Researcher: The target is a response regulator from Klebsiella pneumoniae, possibly just one domain of it: MPDLNDGDLTEERNISVVLINRYPLESIAIKTLLENKGVSVTGEAINGMDALRIVDQLQPNTIIVDVDLPDIDGIGLVETLRKRLYKGSGFVE
The starting binder is a nanobody, numbered sequentially along its chain: EVQLVESGGGLVQAGGSLRLSCVASGIIEDSDLLAWYRQPPGNERDWVATIYRGSTNYADSVKGRFTVSRDNAKNTLYLQMNSLEPEDTATYYCWDADLGIWGQGTLVTVSS

Predicted structure:
């Protein structure tokens, strides 16, 4: 892929995000803002259990996690992902 | 191989109490995120309670009635269920989120 070695443009075009937010309208708003800036939202989850499965599968560069999830808190989710060898960045709310 | 085994289920009258136990059968290295789920008859598995290092969270339907706790020396997760209602009838499962494993379940039946 020619983009692998193009520096900032390659990284900007290849930034992949999974959104973990229990509220669909908040997810839509965040997704719209990110996509307007050229950031790709490659997956979404509404709870921690689905998030663990999706992040393992997709291995995104970044996750954006709402602190208020229905089954676990977002900080605990990020720490659990680190133990399961997630190497990307995690941002809580 | 680590296995989780739930116990303590049974038949109880409405208003009663039960304590469920979930015992890990192997050495768990660093499991910090554990949870209880339940599956009512004919329904999907629903989240009940979570413990992460001592911080607890509960589904709204059980807050104030159920308490999750953990005894690390015994590799055991507990669910104390008080003021049980018929709607609490379900198979209860423990879940180790760090390892991604479920127990086999224990049946709780709450009669009117």
């Amino acid at each position: 892929m020619p983009d692998l070695n193009d520096g900032d443009l390659t990284e900007e075009r290849n930034i992949s995000v999974v959104l973990i937010n229990r509220y669909p309208l908040e997810s839509i708003a965040i997704k719209t803002l990110l996509e307007n800036k050229g950031v790709s939202v490659t997956g979404e989850a509404i709870n921690g259990m689905d998030a663990l499965r999706i992040v393992d599968q997709l291995q995104p560069n970044t996750i954006i996690v709402d602190v208020d999830l229905p089954d676990i808190d977002g900080i605990g989710l990020v720490e659990t992902l680190r133990k399961r060898l997630y190497k990307g960045s995690g941002f809580v709310e | 191989e680590v296995q989780l085994v739930e116990s303590g289920g049974g038949l109880v009258q409405a208003g009663g109490s039960l304590r469920l136990s979930c015992v890990a059968s192997g050495i768990i290295e660093d499991s910090d995120l554990l949870a209880w789920y339940r599956q009512p008859p004919g329904n999907e598995r629903d989240w009940v309670a979570t413990i992460y290092r001592g911080s607890t969270n509960y589904a709204d339907s059980v807050k104030g009635r159920f308490t999750v706790s953990r005894d690390n020396a015994k590799n055991t997760l507990y669910l104390q269920m008080n003021s049980l209602e018929p709607e609490d009838t379900a198979t209860y499962y423990c879940w180790d989120a760090d390892l991604g494993i479920w127990g086999q379940g224990t049946l709780v039946t709450v009669s009117s």

Modeller: All structures and outcomes here are model predictions, plausible but untested by measurement.

Researcher: Is there any binding benefit from Y52W/G100D?

Modeller: Yes, a predicted benefit. In the binder's CDR2, Tyr52 lies against the target's Gly76 and hydrogen-bonds to Glu79. Tryptophan gives up that bond but spreads across Asp73, Ile75 and Gly76, where the glycine's lack of a side chain probably leaves room for a broad ring. In CDR3, Gly100 only grazes the target's Arg84, whereas Asp100 forms a salt bridge with it. Either edit could be responsible, and both carry forward.

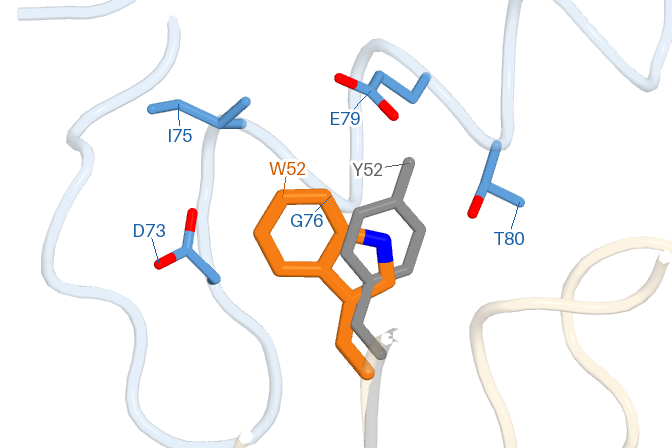
Y52W beside the target's Asp73, Ile75, Gly76 and Glu79, with the old side chain gray, the new one orange and target residues blue. Each close-up shows one of several predicted models, with close polar atoms joined by dashes; the text counts only contacts that most of the models share.

Researcher: Would L33R/W52Y likely compromise the binder's hold on the target?

Modeller: Yes, likely severely. Leu33 in CDR1 rests on the target's Ile72 and Thr80, and this mutant puts a charge there while shrinking the ring at binder position 52. The model finds no reliable bound arrangement, so there are no new contacts to interpret, and the two edits can't be separated.

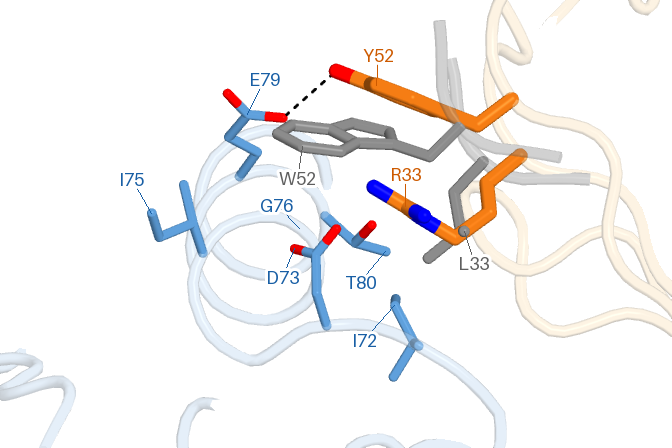
L33R/W52Y with the target's Ile72, Gly76, Glu79 and Thr80.

Researcher: If you tried D98V, what outcome would you anticipate?

Modeller: A predicted improvement. Asp98 in CDR3 hydrogen-bonds to the target's Thr80 and forms a salt bridge with Lys83. Valine loses both but still leans on Lys83, and the binder's Tyr37 also loses its hydrogen bond to the target's Asp71. Perhaps nonpolar contact with lysine's carbon chain is worth more here than a charge that must shed water to bind. Val98 joins the best design so far.

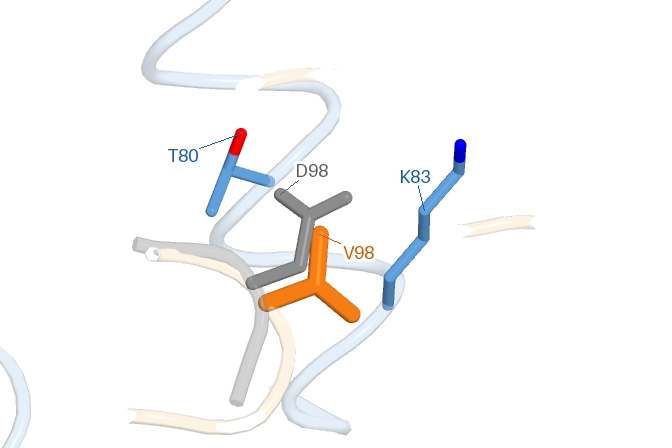
D98V beside the target's Thr80 and Lys83.

Researcher: Does W52Y/S55D bind more tightly than the best design so far?

Modeller: No, predicted binding is weaker. Tyr52 recovers the hydrogen bond to the target's Glu79 but gives up Asp73 and Ile75. Ser55, also in CDR2, only brushes the target's Asp73, and aspartate there makes no lasting contact. The smaller ring could be the cost, as could placing one acid near another.

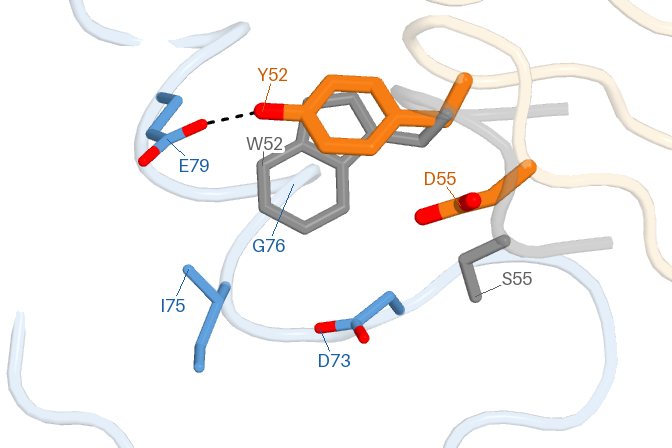
W52Y/S55D with the target's Asp73, Ile75, Gly76 and Glu79.

Researcher: Is the W52Y/D100A mutant a better binder?

Modeller: No, it is predicted to be a poorer one. Tyr52 touches the target's Ile72 and Gly76 and bonds to Glu79, again leaving Asp73 and Ile75. Ala100 cannot keep aspartate's salt bridge and scarcely reaches the target's Arg84. Every mutant that restores tyrosine has declined, which hints that tryptophan is preferred, though each includes a second edit.

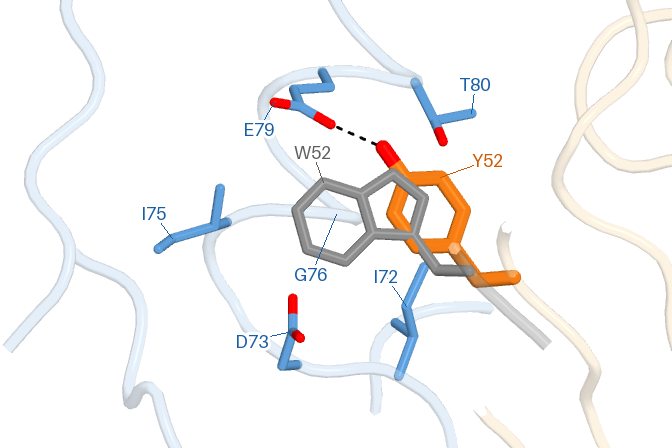
W52Y beside the target's Ile72, Asp73, Ile75, Gly76 and Glu79.

Researcher: Is L33K worth pursuing for binding?

Modeller: No, it is expected to bind far worse. With lysine replacing the leucine that sits on the target's Ile72 and Thr80, the model cannot place the binder with confidence. This edit stands alone, so position 33 is sensitive in its own right. The patch probably needs a nonpolar partner, which would fit the arginine result too.

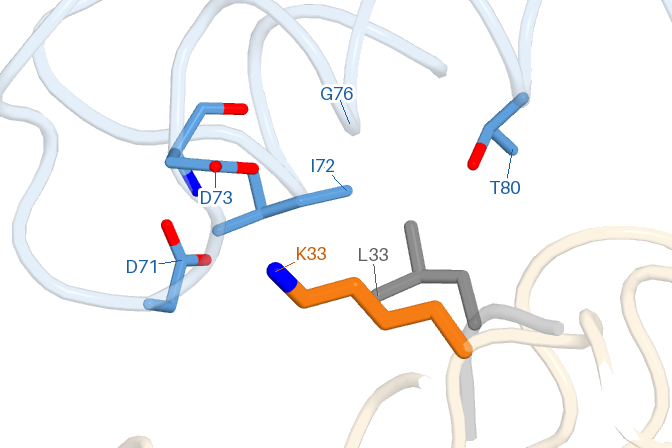
L33K among the target's Asp71, Ile72, Asp73, Gly76 and Thr80.

Researcher: Any binding benefit from D30L?

Modeller: None; it is predicted to be a major liability. Asp30 in CDR1 hydrogen-bonds through its backbone to the target's Lys83, while Leu30 has no stable contact. The binder's Trp52 picks up the target's Ile72, but Trp47 loses Pro70 and Thr50 loses its bond to the Asp71 backbone. These distant changes suggest that the whole binder shifts.

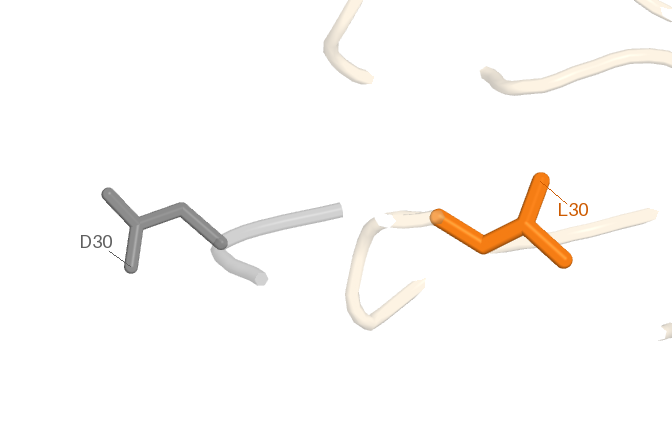
D30L with the old binder laid onto the new pose, and no target residue near enough to draw.

Researcher: Would L33S likely compromise the hold?

Modeller: Yes, likely by a wide margin. Leucine's contacts with the target's Ile72 and Thr80 give way to no dependable placement at all. Serine is small and uncharged, so added charge or length cannot be the whole story at this position. The shared problem appears to be losing a hydrophobic side chain.

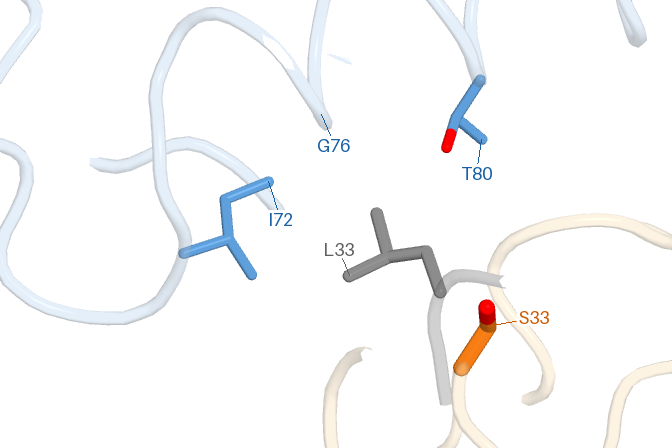
L33S near the target's Ile72, Gly76 and Thr80.

Researcher: What would you anticipate from D30W?

Modeller: A steep predicted decline. Like leucine, tryptophan loses the backbone bond to the target's Lys83 and finds nothing in its place. The contacts don't explain so large a drop. Aspartate may help shape CDR1, or its charge may suit the nearby lysine, and neither hydrophobic replacement would do the same.

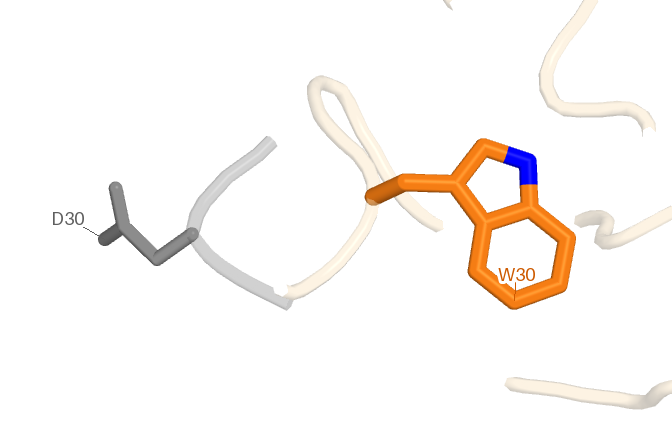
D30W with the old binder laid onto the new pose, and no target residue within drawing range.

Researcher: Does E29D bind more tightly than the best design so far?

Modeller: Yes, it is predicted to. Glu29 in CDR1 has no persistent contact, whereas the shorter aspartate forms a salt bridge with the target's Lys83. The binder also gains hydrogen bonds from Ser31 to Lys83, Trp52 to Glu79 and Ser55 to Asp73, and its Arg53 no longer sits near the like-charged Lys83. Asp30's backbone bond and Leu33's contact with the target's Thr80 disappear. The benefit may come from this broader resettling, and the edit is kept.

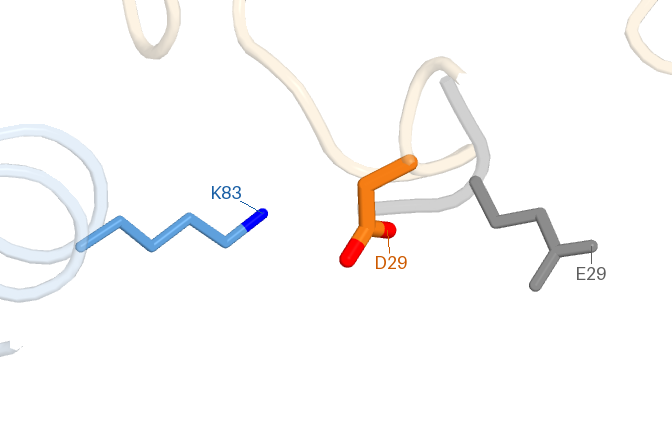
E29D beside the target's Lys83.

Researcher: Is T56I/N57K a better binder?

Modeller: Yes, the model favors it. Both edits are in CDR2, where neither Thr56 nor Ile56 holds a contact with the target. Asn57 only touches the target's Asp71, while lysine forms a salt bridge with Asp68, hydrogen-bonds to the Leu69 backbone and runs along Asp71, Ile72 and Asp73. A long, positive side chain suits this acidic loop, so lysine is the likelier contributor, though it isn't isolated here. In CDR1, Asp29 loses its bridge to the target's Lys83 as Ser31 adds a backbone bond to it. Both edits carry forward.

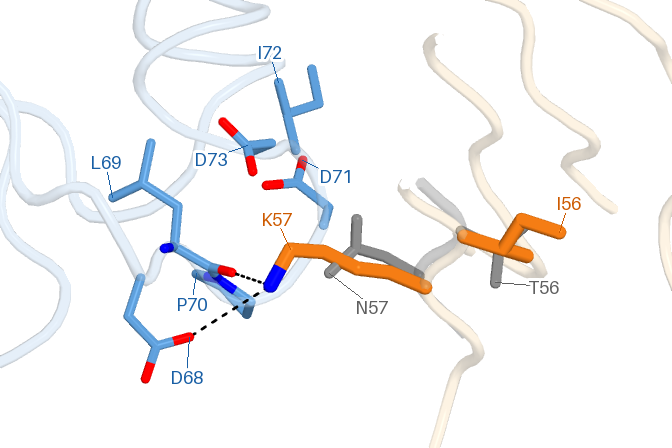
T56I/N57K beside the target's loop from Asp68 to Asp73.

Researcher: Is L33M/W52L worth pursuing?

Modeller: No, its predicted binding is worse. The binder's Leu33 now rests on the target's Ile72 and Gly76, and methionine keeps only Ile72. Trp52 covers the target's Asp73, Ile75, Gly76 and Glu79, whereas leucine just skims Ile72, Gly76 and Glu79. The binder's Asp100 regains a bridge to Arg84 that had lapsed, without making up the difference. The binder does stay docked with methionine, consistent with position 33 needing a hydrophobic residue.

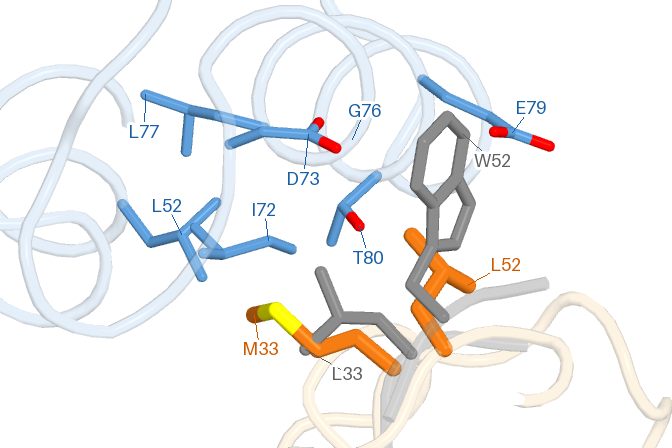
L33M/W52L with the target's Ile72, Asp73, Gly76 and Glu79.

Researcher: Any binding benefit from A97S/V98L?

Modeller: None; the prediction makes it a liability. In CDR3, Ser97 keeps alanine's backbone hydrogen bond to the target's Arg84, and its hydroxyl adds no contact. Val98 lies against the target's Thr80 and Lys83, while leucine trades Thr80 for Arg84. The compact valine may fit this helix better, or serine's polarity may be the cost.

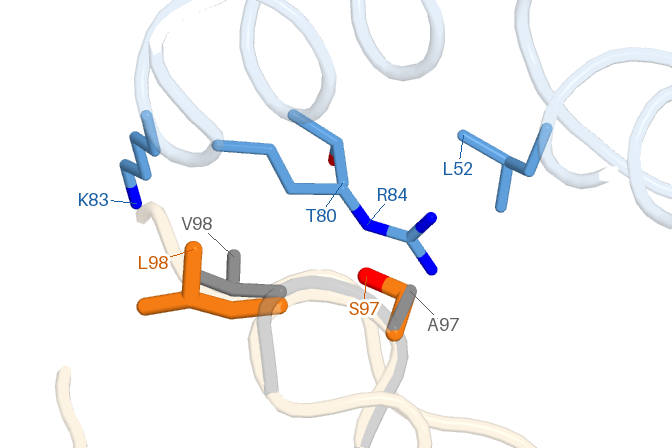
A97S/V98L with the target's Thr80, Lys83 and Arg84.

Researcher: Would W52L alone likely compromise the hold?

Modeller: Yes, it would probably loosen. Tryptophan's broad coverage shrinks to a light touch on the target's Gly76 and Glu79. The binder's Lys57 also pulls away from Asp71, Ile72 and Asp73, although Asp100 again bridges to Arg84. Hydrophobicity alone seems insufficient at position 52, where the large, flat ring probably supports neighboring contacts too. This edit could also account for the decline seen with L33M/W52L.

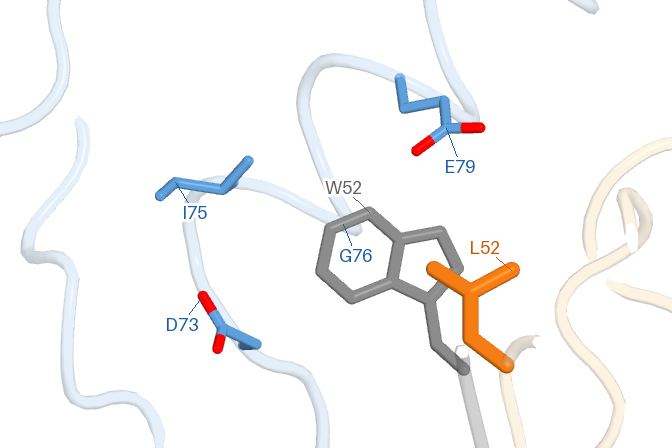
W52L beside the target's Asp73, Ile75, Gly76 and Glu79.

Researcher: What would you anticipate from K57Y?

Modeller: A decline in predicted binding. Tyrosine still lies along the target's Asp71, Ile72 and Asp73, but loses the salt bridge to Asp68 and the bond to the Leu69 backbone. At the target's Lys83, the binder's Asp29 bridge replaces Ser31's backbone bond. Since the loop stays covered, lysine's charged tip appears to be what matters.

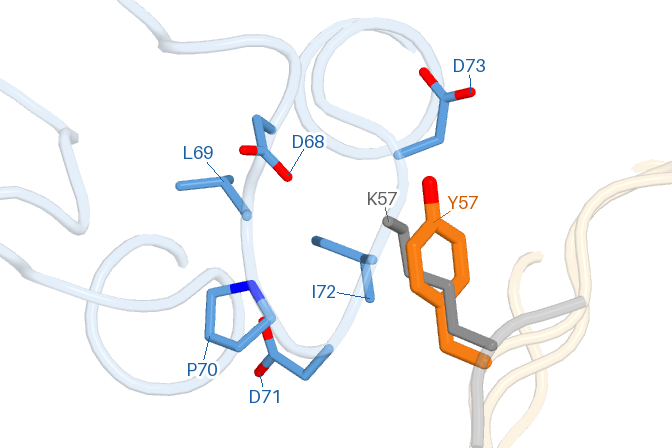
K57Y beside the target's Asp68, Leu69, Asp71, Ile72 and Asp73.

Researcher: Does T50W/S55M bind more tightly than the best design so far?

Modeller: No, modelled binding is much weaker. In CDR2, Trp50 keeps a hydrogen bond to the target's Asp71 backbone, as threonine has, and adds contact with Asp71, Ile72 and Asp73. Met55 hardly reaches Asp73, which serine sits against. Meanwhile the binder's Leu33 loses Gly76 and its Lys57 loses Ile72. Its Asp29 and Asp100 gain salt bridges, but Asp100 also nears the target's negative Asp56. The added bulk may displace well-placed neighbors, though neither edit can be blamed alone.

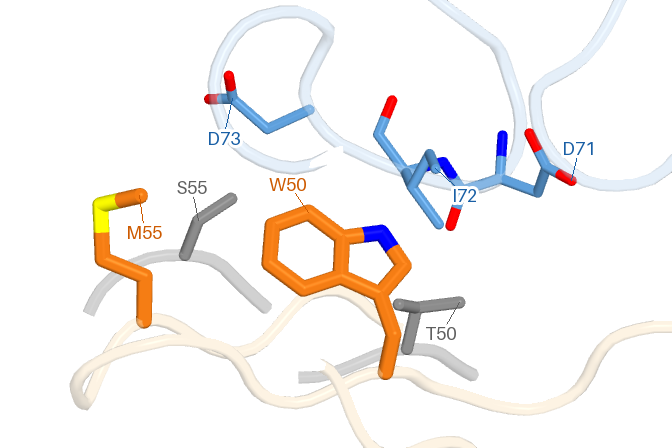
T50W/S55M with the target's Asp71, Ile72 and Asp73.

Researcher: Is L33I/R53K a better binder?

Modeller: No, the two are predicted to be on par. Ile33 keeps the target's Gly76 but loses Ile72, and Lys53 in CDR2 preserves arginine's salt bridge to Glu79. The binder's Asp29 and Asp100 gain bridges to Lys83 and Arg84, while Ser31 loses its backbone bond. Both edits conserve the side chain's character, which may be why the pair is tolerated, but neither is adopted.

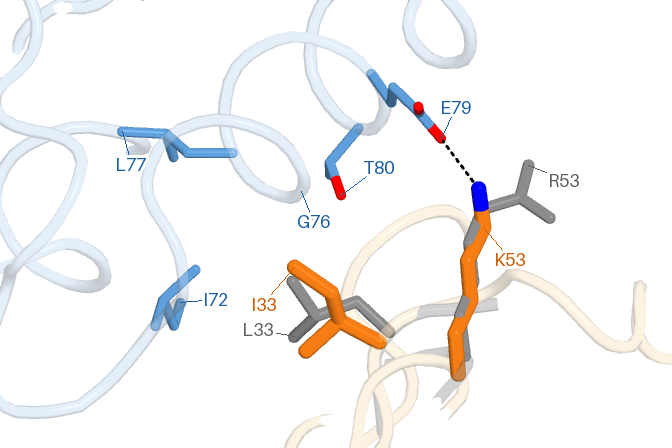
L33I/R53K with the target's Ile72, Gly76 and Glu79.

Researcher: Which design comes out best overall, and what does this target want?

Modeller: The best carries E29D/Y52W/T56I/N57K/D98V/G100D. It is predicted to bind far better than the start, with a confidently modelled interface: EVQLVESGGGLVQAGGSLRLSCVASGIIDDSDLLAWYRQPPGNERDWVATIWRGSIKYADSVKGRFTVSRDNAKNTLYLQMNSLEPEDTATYYCWDAVLDIWGQGTLVTVSS

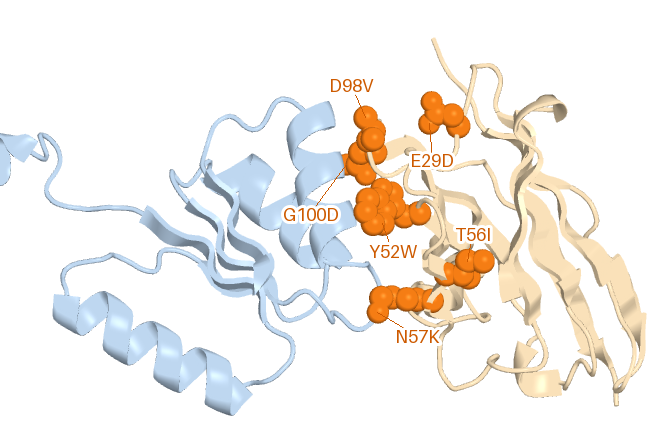
The whole final complex, with the target pale blue, the binder pale orange and side chains that differ from the start as orange spheres.

Modeller: The predictions favor a hydrophobic center, with binder Leu33 on the target's Ile72 and Gly76, and Trp52 spread over Asp73, Ile75, Gly76 and Glu79. Around it, the binder's Tyr37, Trp95 and Trp102 cover the target's Met49, and Trp47 covers Pro70 and Asp71, though none of those binder residues is varied.

On the acidic side, they favor positive residues: binder Lys57 for the target's Asp68, and arginine or lysine at binder position 53 for Glu79. The target's Lys83 is met by the binder's polar Ser31 and Asp32 and its compact, nonpolar Val98, while Ala97's backbone holds Arg84. Aspartate is favored at binder positions 29 and 30 and retained at 100, although none of these holds a steady contact in the final model.

The predictions argue against polar or charged residues at binder position 33, large hydrophobic ones at 30, a smaller side chain at 52, losing the positive charge at 57, and enlarging 50 and 55 together.